Client: My target is a serine hydrolase domain-containing protein from Dothideomycetes: MQAQLVAHNLIIPLLTLQAAVRIELGDGHTYEYIDGTVSVQLAPEMKGLFPATGDYFDYYSSQNDSKIKALEDLGAFIENEGPYDGILGFSHGAALAAAYMVREAQHNPTKHLVEPAFKVAIFYSSIGVVDPSHLLEHGTERWLSGSEGPLIQIPTAHIWGKNDDEWSKASNEVAMLCESTKRSVFIHNGGHEIPGSKDRAGLYGTVHAIRRAIDDAFSFQVA

My starting minibinder is: MEELKEALRKAHDIADYFLENYIENEGEYPEEDLDKAEALIDKLLALIRTAKTESDFKDVEDALQDLKFFLEDNFEGFEEWYESQ

Modelled complex:
């Protein structure tokens, strides 16, 4: 989880998000700041967000404490290094991002609607999302169902593979937690992965789902 | 503002149609034409997002026309679809 979280949960200021989005959206320019020189250094630079391997195989209560800690660490990072305009997560990182936003709605409902922590969110191949209030109050996991949506009211993009047999249903559940008039969904032909250059249609569809969410967040917010 | 909202909707509808009908059939079209179509879509969307002045609105309309004509000239079925929207 934490490796995927850090690689795909980059909390990006508006200017940085636009650069990363442009690079990811087809020009190959991500290479200069994220891809070419930082891939090895991303792991060392991200170690503050990577708990020791094996934590998610601990006892049940330890696993839940790790999830609570991850939410608290994400919140502290946003407070110390923010503000950010958007969040992007892959797999466990997508679920962490979603849980964070649900927690903000649960704890700060007025602020969440007026001044959300993020203006846009991008979810790649998300796994299931645990109800953060239930986890904090009861110490047990309660998986959020899409029928409980919408809990996330900002524009969102959701990308997953139709052959992701383990997690495609969970990704759809996360999409249903988000406001239907503001979500963009693209389902590619792959598995639990981000479409690469070998999959032109997968890459194009991914880029345009993200672009639509960003446009919804930043182009016509008032009206 | 309403004109920009309509342009944005058109741009995204074109992008979706292009994906579904041309990118997914990439072997039927020259790579150079697919690349140029993507660049024109990207340019149009970028112009819409930053448009503020009447000169910017003209640039958006020009970019939409450039995209429309290029797709009509090089991609089968686009004109019929576009006029049906």
């Amino acid at each position: 989880m934490q490796a995927q979280l850090v690689a795909h949960n980059l909390i990006i200021p508006l200017l940085t998000l636009q650069a990363a989005v442009r690079i990811e959206l087809g020009d190959g320019h991500t290479y200069e700041y994220i891809d070419g020189t930082v891939s090895v250094q991303l792991a060392p630079e991200m170690k503050g967000l990577f708990p020791a391997t094996g934590d998610y195989f601990d006892y049940y209560s330890s696993q839940n404490d790790s999830k609570i800690k991850a939410l608290e660490d994400l919140g502290a990072f946003i407070e110390n290094e923010g503000p950010y305009d958007g969040i992007l997560g892959f797999s466990h990182g997508a679920a962490l991002a979603a849980a964070y936003m649900v927690r903000e709605a649960q704890h700060n409902p007025t602020k969440h609607l007026v001044e959300p922590a993020f203006k846009v969110a991008i979810f790649y191949s998300s796994i299931g999302v645990v109800d953060p209030s239930h986890l904090l109050e009861h110490g047990t996991e309660r998986w959020l169902s899409g029928s409980e949506g919408p809990l996330i009211q900002i524009p969102t993009a959701h990308i997953w593979g139709k052959n992701d047999d383990e997690w495609s249903k969970a990704s759809n559940e996360v999409a249903m937690l988000c406001e239907s008039t503001k979500r963009s969904v693209f389902i590619h032909n792959g598995g639990h992965e981000i479409p690469g250059s070998k999959d032109r249609a997968g890459l194009y569809g991914t880029v345009h789902a993200i672009r639509r969410a960003i446009d919804d967040a930043f182009s016509f917010q008032v009206a | 503002m309403e004109e920009l909202k309509e342009a944005l909707r058109k741009a995204h509808d074109i992008a979706d149609y292009f994906l579904e009908n041309y990118i997914e059939n990439e072997g039927e079209y020259p790579e150079e034409d697919l690349d140029k179509a993507e660049a024109l879509i990207d340019k149009l969307l970028a112009l819409i997002r930053t448009a503020k002045t009447e000169s910017d609105f003209k640039d958006v309309e020009d970019a939409l026309q450039d995209l429309k004509f290029f797709l009509e000239d090089n991609f089968e079925g686009f004109e019929e679809w576009y006029e049906s929207q």

Where does it sit?

Consultant: Its first two helices lie against a mostly helical stretch of the target, from Arg200 to loop residue Phe220. Below, three-digit positions belong to the target, and others to the binder unless specified. All structures and binding outcomes here are computed rather than measured.

Client: I only have budget for mutants that improve binding. Does Lys5Ile + Leu8Lys + Glu26Asp qualify? In helix 1, Lys5 touches Phe220, and Leu8 touches Asp215 and Phe220. Loop residue Glu26 meets Arg200.

Consultant: It doesn't; predicted binding goes down, and no reliable pose emerges. A charge at position 8 may suit Phe220 poorly, though that replacement isn't isolated.

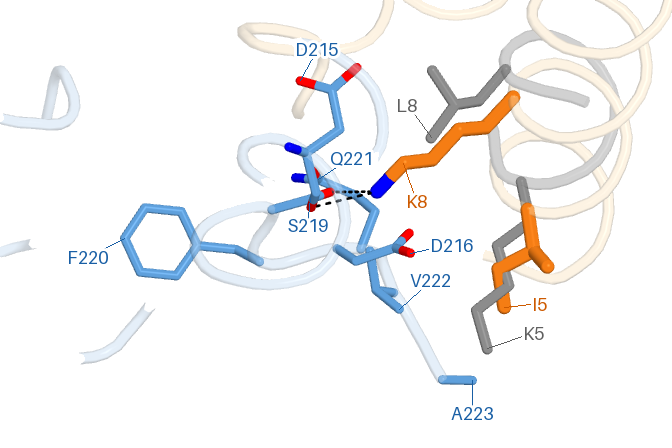
Leu8Lys and Lys5Ile near Asp215 and Phe220, with old side chains gray, new ones orange and target residues blue. Only one of the repeated predictions is pictured each time, with dashes for its possible hydrogen bonds; a bond that most other predictions lack is treated as absent in the text.

Client: What does Leu8Met, at that same Asp215 and Phe220 contact, do to binding?

Consultant: It strengthens predicted binding and becomes the baseline. Methionine keeps the same partners, so its flexible, unbranched chain probably just fits them better.

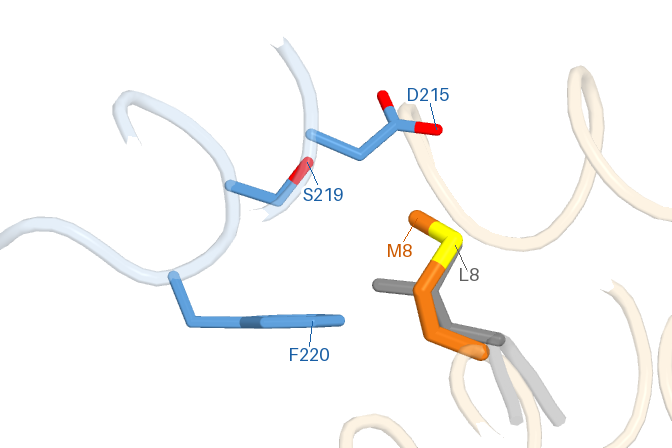
Leu8Met beside Asp215 and Phe220.

Client: Explain how Leu4Glu + Lys5Leu + Asp35Ala changes binding. Leu4 and Lys5 rest against Phe220, while Asp35 in helix 2 salt-bridges Arg200.

Consultant: It erodes modelled binding severely. Glu4 has no stable contact, Leu5 grazes Ser219, Ala35 grazes Arg200, and Ile48 leaves Phe220. Lost nonpolar packing and lost charge pairing could both contribute.

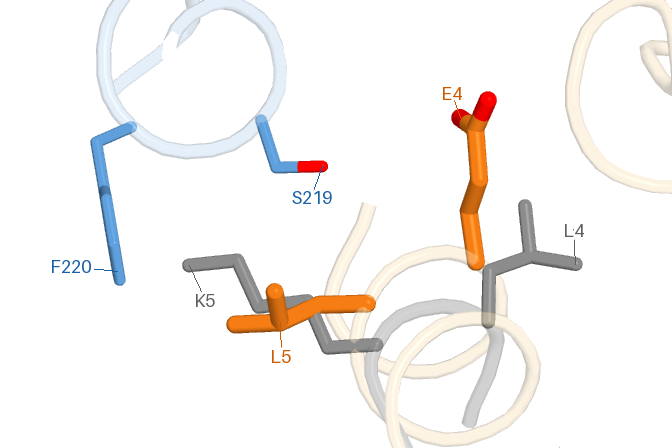
Lys5Leu and Leu4Glu near Ser219 and Phe220.

Client: Could Asp35Pro + Asp42Val + Leu45Trp give a tighter hold? Along helix 2, the aspartates pair with Arg200 and Arg211 respectively, and Leu45 brushes Asp215.

Consultant: No, a far looser hold is predicted, without a dependable pose. Both acids disappear, and proline may disrupt the helix.

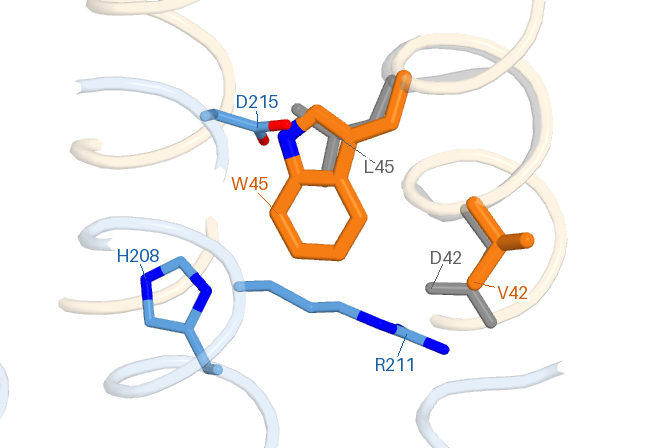
Leu45Trp and Asp42Val overlaid on the earlier pose, near His208, Arg211 and Asp215.

Client: In what direction, if any, would Leu4Ile + Met8Phe + Glu26Lys move binding? Leu4 and Met8 touch Phe220, Met8 also meets Asp215, and Glu26 now only skims Arg200.

Consultant: Downward, in the prediction. Ile4 shifts to Val222, Phe8 lies against Asp215 and Ser219, and Lys26 disengages. Positions 4, 8 and 48 all lose Phe220, a likely cause.

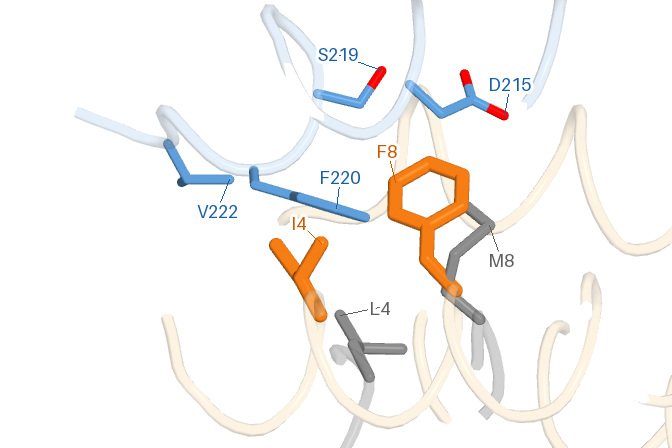
Met8Phe and Leu4Ile with Asp215, Ser219, Phe220 and Val222.

Client: Briefly: Asp13Glu + Glu38Asp + Ile41Arg and binding? Asp13 in helix 1 pairs with Arg212. In helix 2, Glu38 pairs with Arg200 and touches Tyr204, which Ile41 grazes.

Consultant: Impairs it greatly, as modelled. Those salt bridges vanish, suggesting that the acids' lengths matter. Arg41 hydrogen-bonds to Tyr204 but brings positive charge close to Arg211.

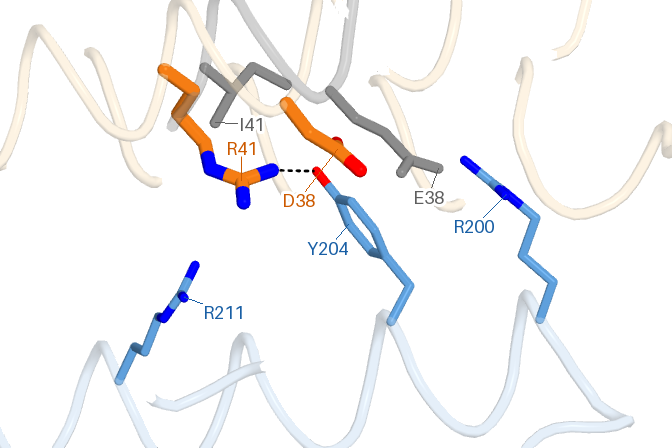
Glu38Asp and Ile41Arg among Arg200, Tyr204 and Arg211.

Client: Does Leu19Phe + Asp35Glu + Ile48Val qualify for my budget? Leu19 in helix 1 contacts Phe186, Ala201, Tyr204 and Gly205. In helix 2, Asp35 pairs with Arg200 and Ile48 meets Phe220.

Consultant: It doesn't; expected binding falls. Phe19 shifts to Tyr204, Gly205 and His208, Glu35 hardly meets Arg200, and Val48 loses Phe220. Similar chemistry apparently cannot make up for altered size.

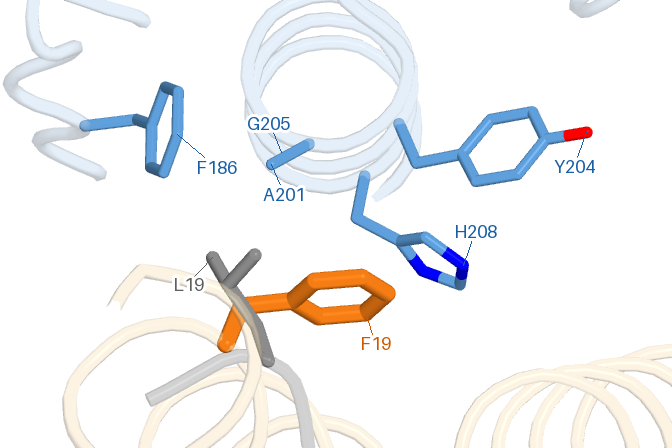
Leu19Phe with Phe186, Ala201, Tyr204, Gly205 and His208.

Client: What does Lys5Arg + His12Tyr + Leu19Asn do? Lys5 touches Phe220, and Leu19 the patch around Ala201. His12 in helix 1 nestles among His208, Arg211, Arg212 and Asp215, hydrogen-bonding to the last.

Consultant: It strengthens predicted binding greatly and becomes the baseline. Tyr12 keeps those contacts and adds hydrogen bonds to the Arg211 and Arg212 backbone. Asn19 bonds to Ala201's backbone and touches Tyr204, while Arg5 stays on Phe220. Elsewhere, Glu24 meets Ala201, Glu26 pairs with Arg200, and Arg49 reaches Asp215. The new hydrogen bonds plausibly help, but the replacements share the credit.

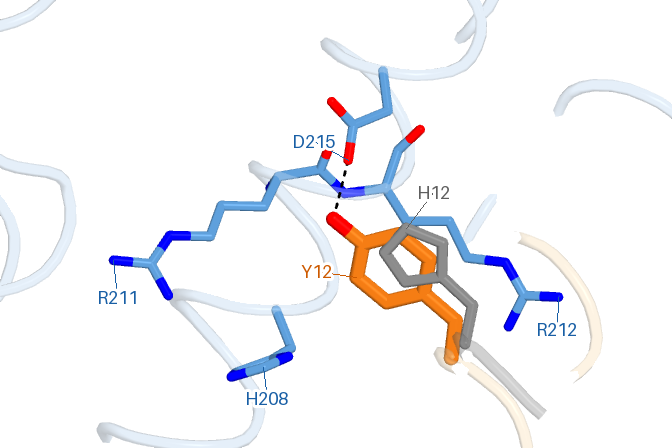
His12Tyr among His208, Arg211, Arg212 and Asp215.

Client: Explain how Tyr12Phe + Ile48Ala + Arg49His changes binding. Tyr12 makes those hydrogen bonds, and Ile48 touches Phe220. Arg49 in helix 2 pairs with Asp215, touches the target's Leu5 and sits near Arg211.

Consultant: It erodes computed binding sharply, leaving no trustworthy pose. The missing hydroxyl, nonpolar bulk and positive charge may each matter.

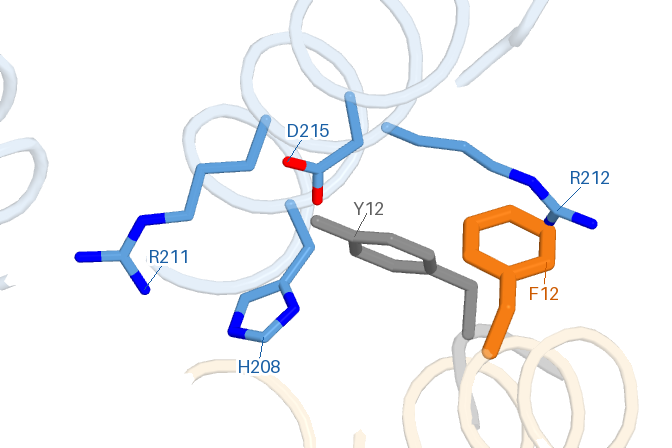
Tyr12Phe overlaid on the earlier pose, near His208, Arg211, Arg212 and Asp215.

Client: Could Tyr12Glu alone, amid His208, Arg211, Arg212 and Asp215, tighten the hold?

Consultant: No, the predicted hold is far looser and the placement uncertain. Despite the nearby arginines, glutamate may be repelled by Asp215, and it lacks the ring.

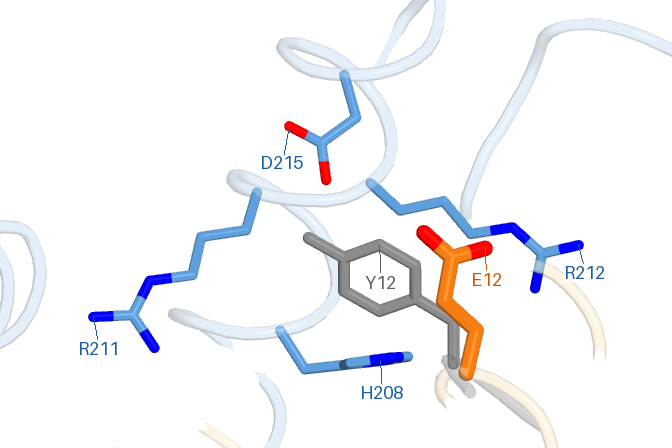
Tyr12Glu with His208, Arg211, Arg212 and Asp215.

Client: Which way would Asn19Gln + Asp42Glu + Leu47Ala move binding? Asn19 contacts Ala201 and Tyr204, Asp42 pairs with Arg211, and Leu47 in helix 2 has no lasting contact.

Consultant: Steeply downward, by prediction. Gln19 hydrogen-bonds to the Ala201 and Gly205 backbone, and Glu42 keeps Arg211 while bonding to His208. However, Tyr12 loses His208, Glu24 loses Ala201, and Glu26's salt bridge breaks. The longer chains may displace neighboring contacts.

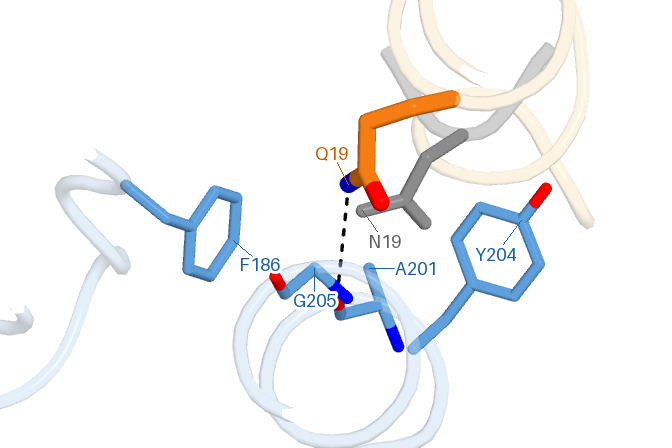
Asn19Gln beside Phe186, Ala201, Tyr204 and Gly205.

Client: Briefly: Glu24Lys + Glu26Ser + Thr50Ser? Glu24 in helix 1 touches Ala201, Glu26 pairs with Arg200, and Thr50 in helix 2 lacks a stable target partner.

Consultant: No notable predicted effect, so the baseline stays. Lys24 still touches Ala201, and neither serine engages the target. Glu26's salt bridge therefore seems dispensable.

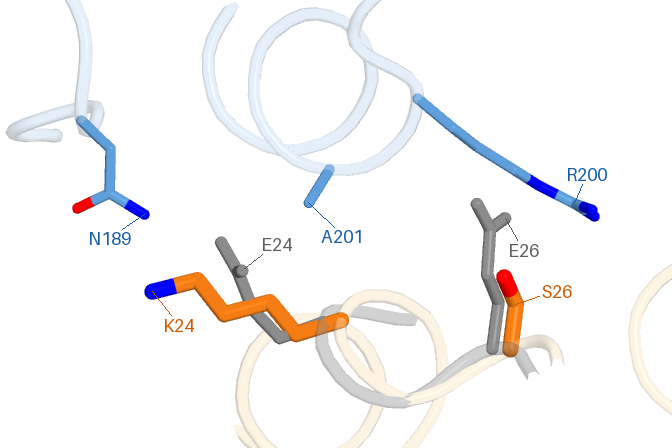
Glu24Lys and Glu26Ser near Asn189, Arg200 and Ala201.

Client: Does Arg5Lys + Glu24Leu + Leu34Pro merit my budget? Arg5 touches Phe220, Glu24 touches Ala201, and Leu34 in helix 2 leans on Arg200.

Consultant: It doesn't; modelled binding drops steeply. Lys5 keeps Phe220, but Leu24 only brushes Ile187 and Asn189, and Pro34 skims Arg200. Asp42 gains a hydrogen bond to His208, while Tyr12 loses His208 and Asn19 loses Ala201. Proline may distort helix 2 and shift the binder.

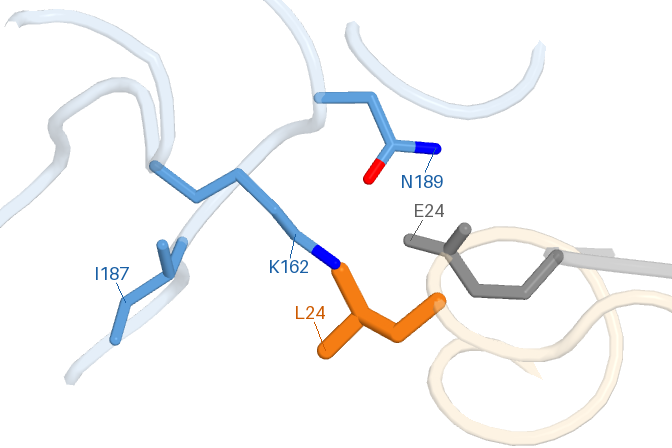
Glu24Leu near Lys162, Ile187 and Asn189, with the old binder overlaid on the new pose.

Client: What does Ala7Leu + Arg9Asn + Glu24Ala do? In helix 1, Ala7 has no persistent contact, Arg9 grazes Arg212, and Glu24 touches Ala201.

Consultant: It strengthens predicted binding and becomes the baseline. Asn9 hydrogen-bonds to Arg212, Leu7 stays unengaged, and Ala24 just brushes Ala201. Arg5 gains a salt bridge to Asp216, and Arg49 no longer crowds Arg211. Reduced repulsion between arginines may help, though no replacement is isolated.

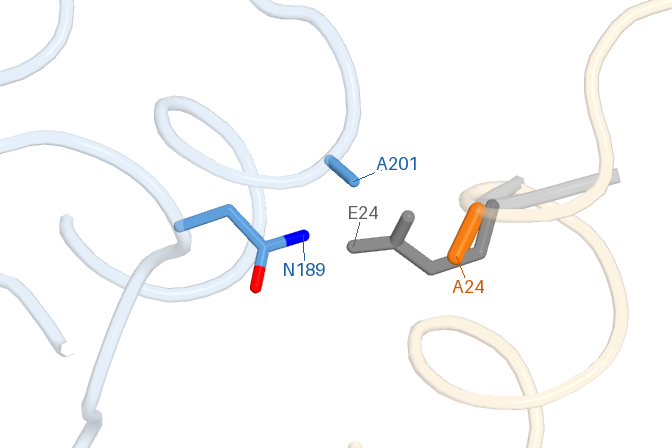
Glu24Ala near Asn189 and Ala201.

Client: Explain how Ala15Leu changes binding. This helix 1 alanine lightly touches Tyr204 and His208.

Consultant: It erodes expected binding badly. Leucine presses against both, but Asn19 loses Ala201 and Leu34 loses Arg200. The added bulk probably wedges the surfaces apart.

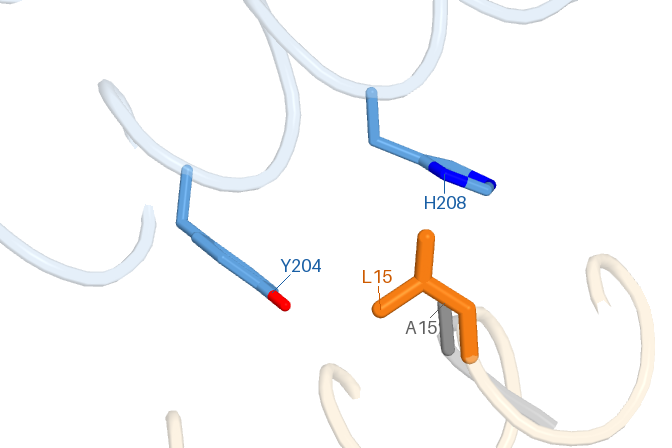
Ala15Leu facing Tyr204 and His208.

Client: Could Tyr12Phe by itself tighten the hold? Tyr12 still hydrogen-bonds to Asp215 and the Arg211 and Arg212 backbone.

Consultant: No, a much looser hold is predicted. The ring keeps its neighbors, but those hydrogen bonds disappear and Arg49 approaches Arg211 again. Only the hydroxyl is removed, so its bonding appears crucial.

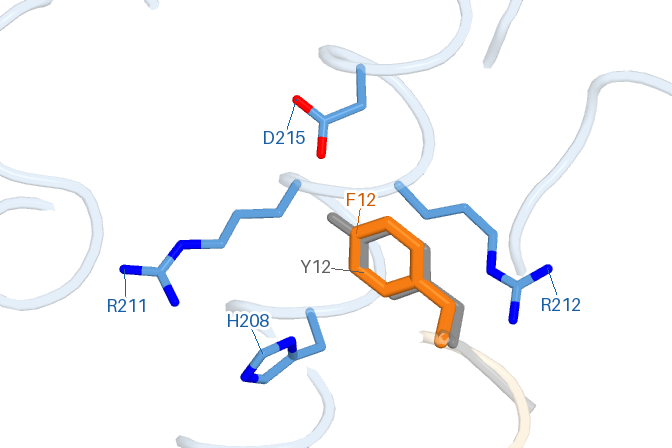
Tyr12Phe among His208, Arg211, Arg212 and Asp215.

Client: In what direction would Tyr12His + Ile23Val + Leu34Phe move binding? Tyr12 has that same network, Ile23 in helix 1 contacts Arg200, Ala201 and Tyr204, and Leu34 meets Arg200.

Consultant: Far downward, as computed. His12 retains only Arg212 and the Asp215 hydrogen bond, Val23 keeps only Ala201, and Phe34 disengages. Arg5's salt bridge and Asn19's packing against Ala201 also go. The shorter chains at 12 and 23 probably lack reach.

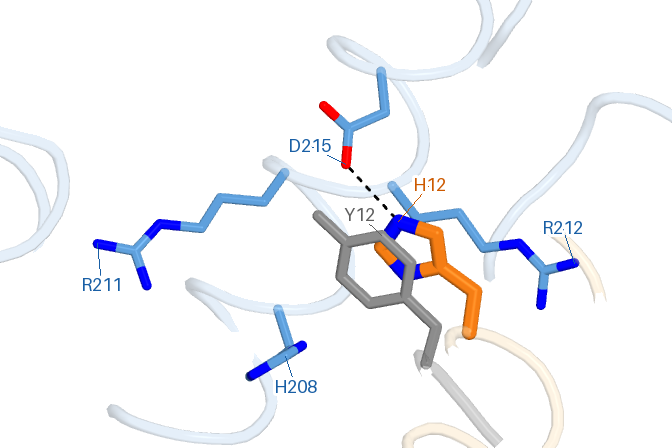
Tyr12His with His208, Arg211, Arg212 and Asp215.

Client: Which design comes out best overall?

Consultant: The one carrying Lys5Arg + Ala7Leu + Leu8Met + Arg9Asn + His12Tyr + Leu19Asn + Glu24Ala. Its interface is confidently modelled, and its predicted binding is far better than the starting design's. Its sequence is: MEELRELMNKAYDIADYFNENYIANEGEYPEEDLDKAEALIDKLLALIRTAKTESDFKDVEDALQDLKFFLEDNFEGFEEWYESQ

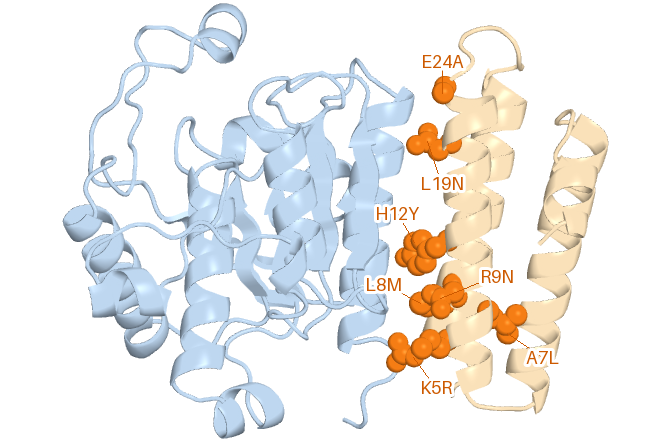
The whole final complex, with the target pale blue, the binder pale orange and side chains differing from the start as orange spheres.

Client: What does this target want from a binder?

Consultant: The predictions most clearly favor tyrosine at 12, whose ring packs against the target helix while its hydroxyl supplies hydrogen bonds. Around Phe220, they favor nonpolar packing from Met1, Leu4, Ile48 and a flexible Met8, with Arg5 also reaching Asp216. Near Ala201 and Tyr204, they favor a small Ala15, a compact polar Asn19 and aliphatic Ile23, with Leu34 against Arg200.

The target's arginines are best matched by acids: Asp35 and Glu38 for Arg200, Asp42 for Arg211, and Asp13 and Asp16 for Arg212, alongside neutral Asn9. Arg49 complements Asp215. Only positions 8, 12 and 15 are changed singly, so the other preferences are less certain.

The predictions argue against replacing Tyr12, enlarging position 15, putting charges at 4 or 8, introducing proline into helix 2, or resizing the paired acids. An added contact can cost more than it brings when it displaces existing ones.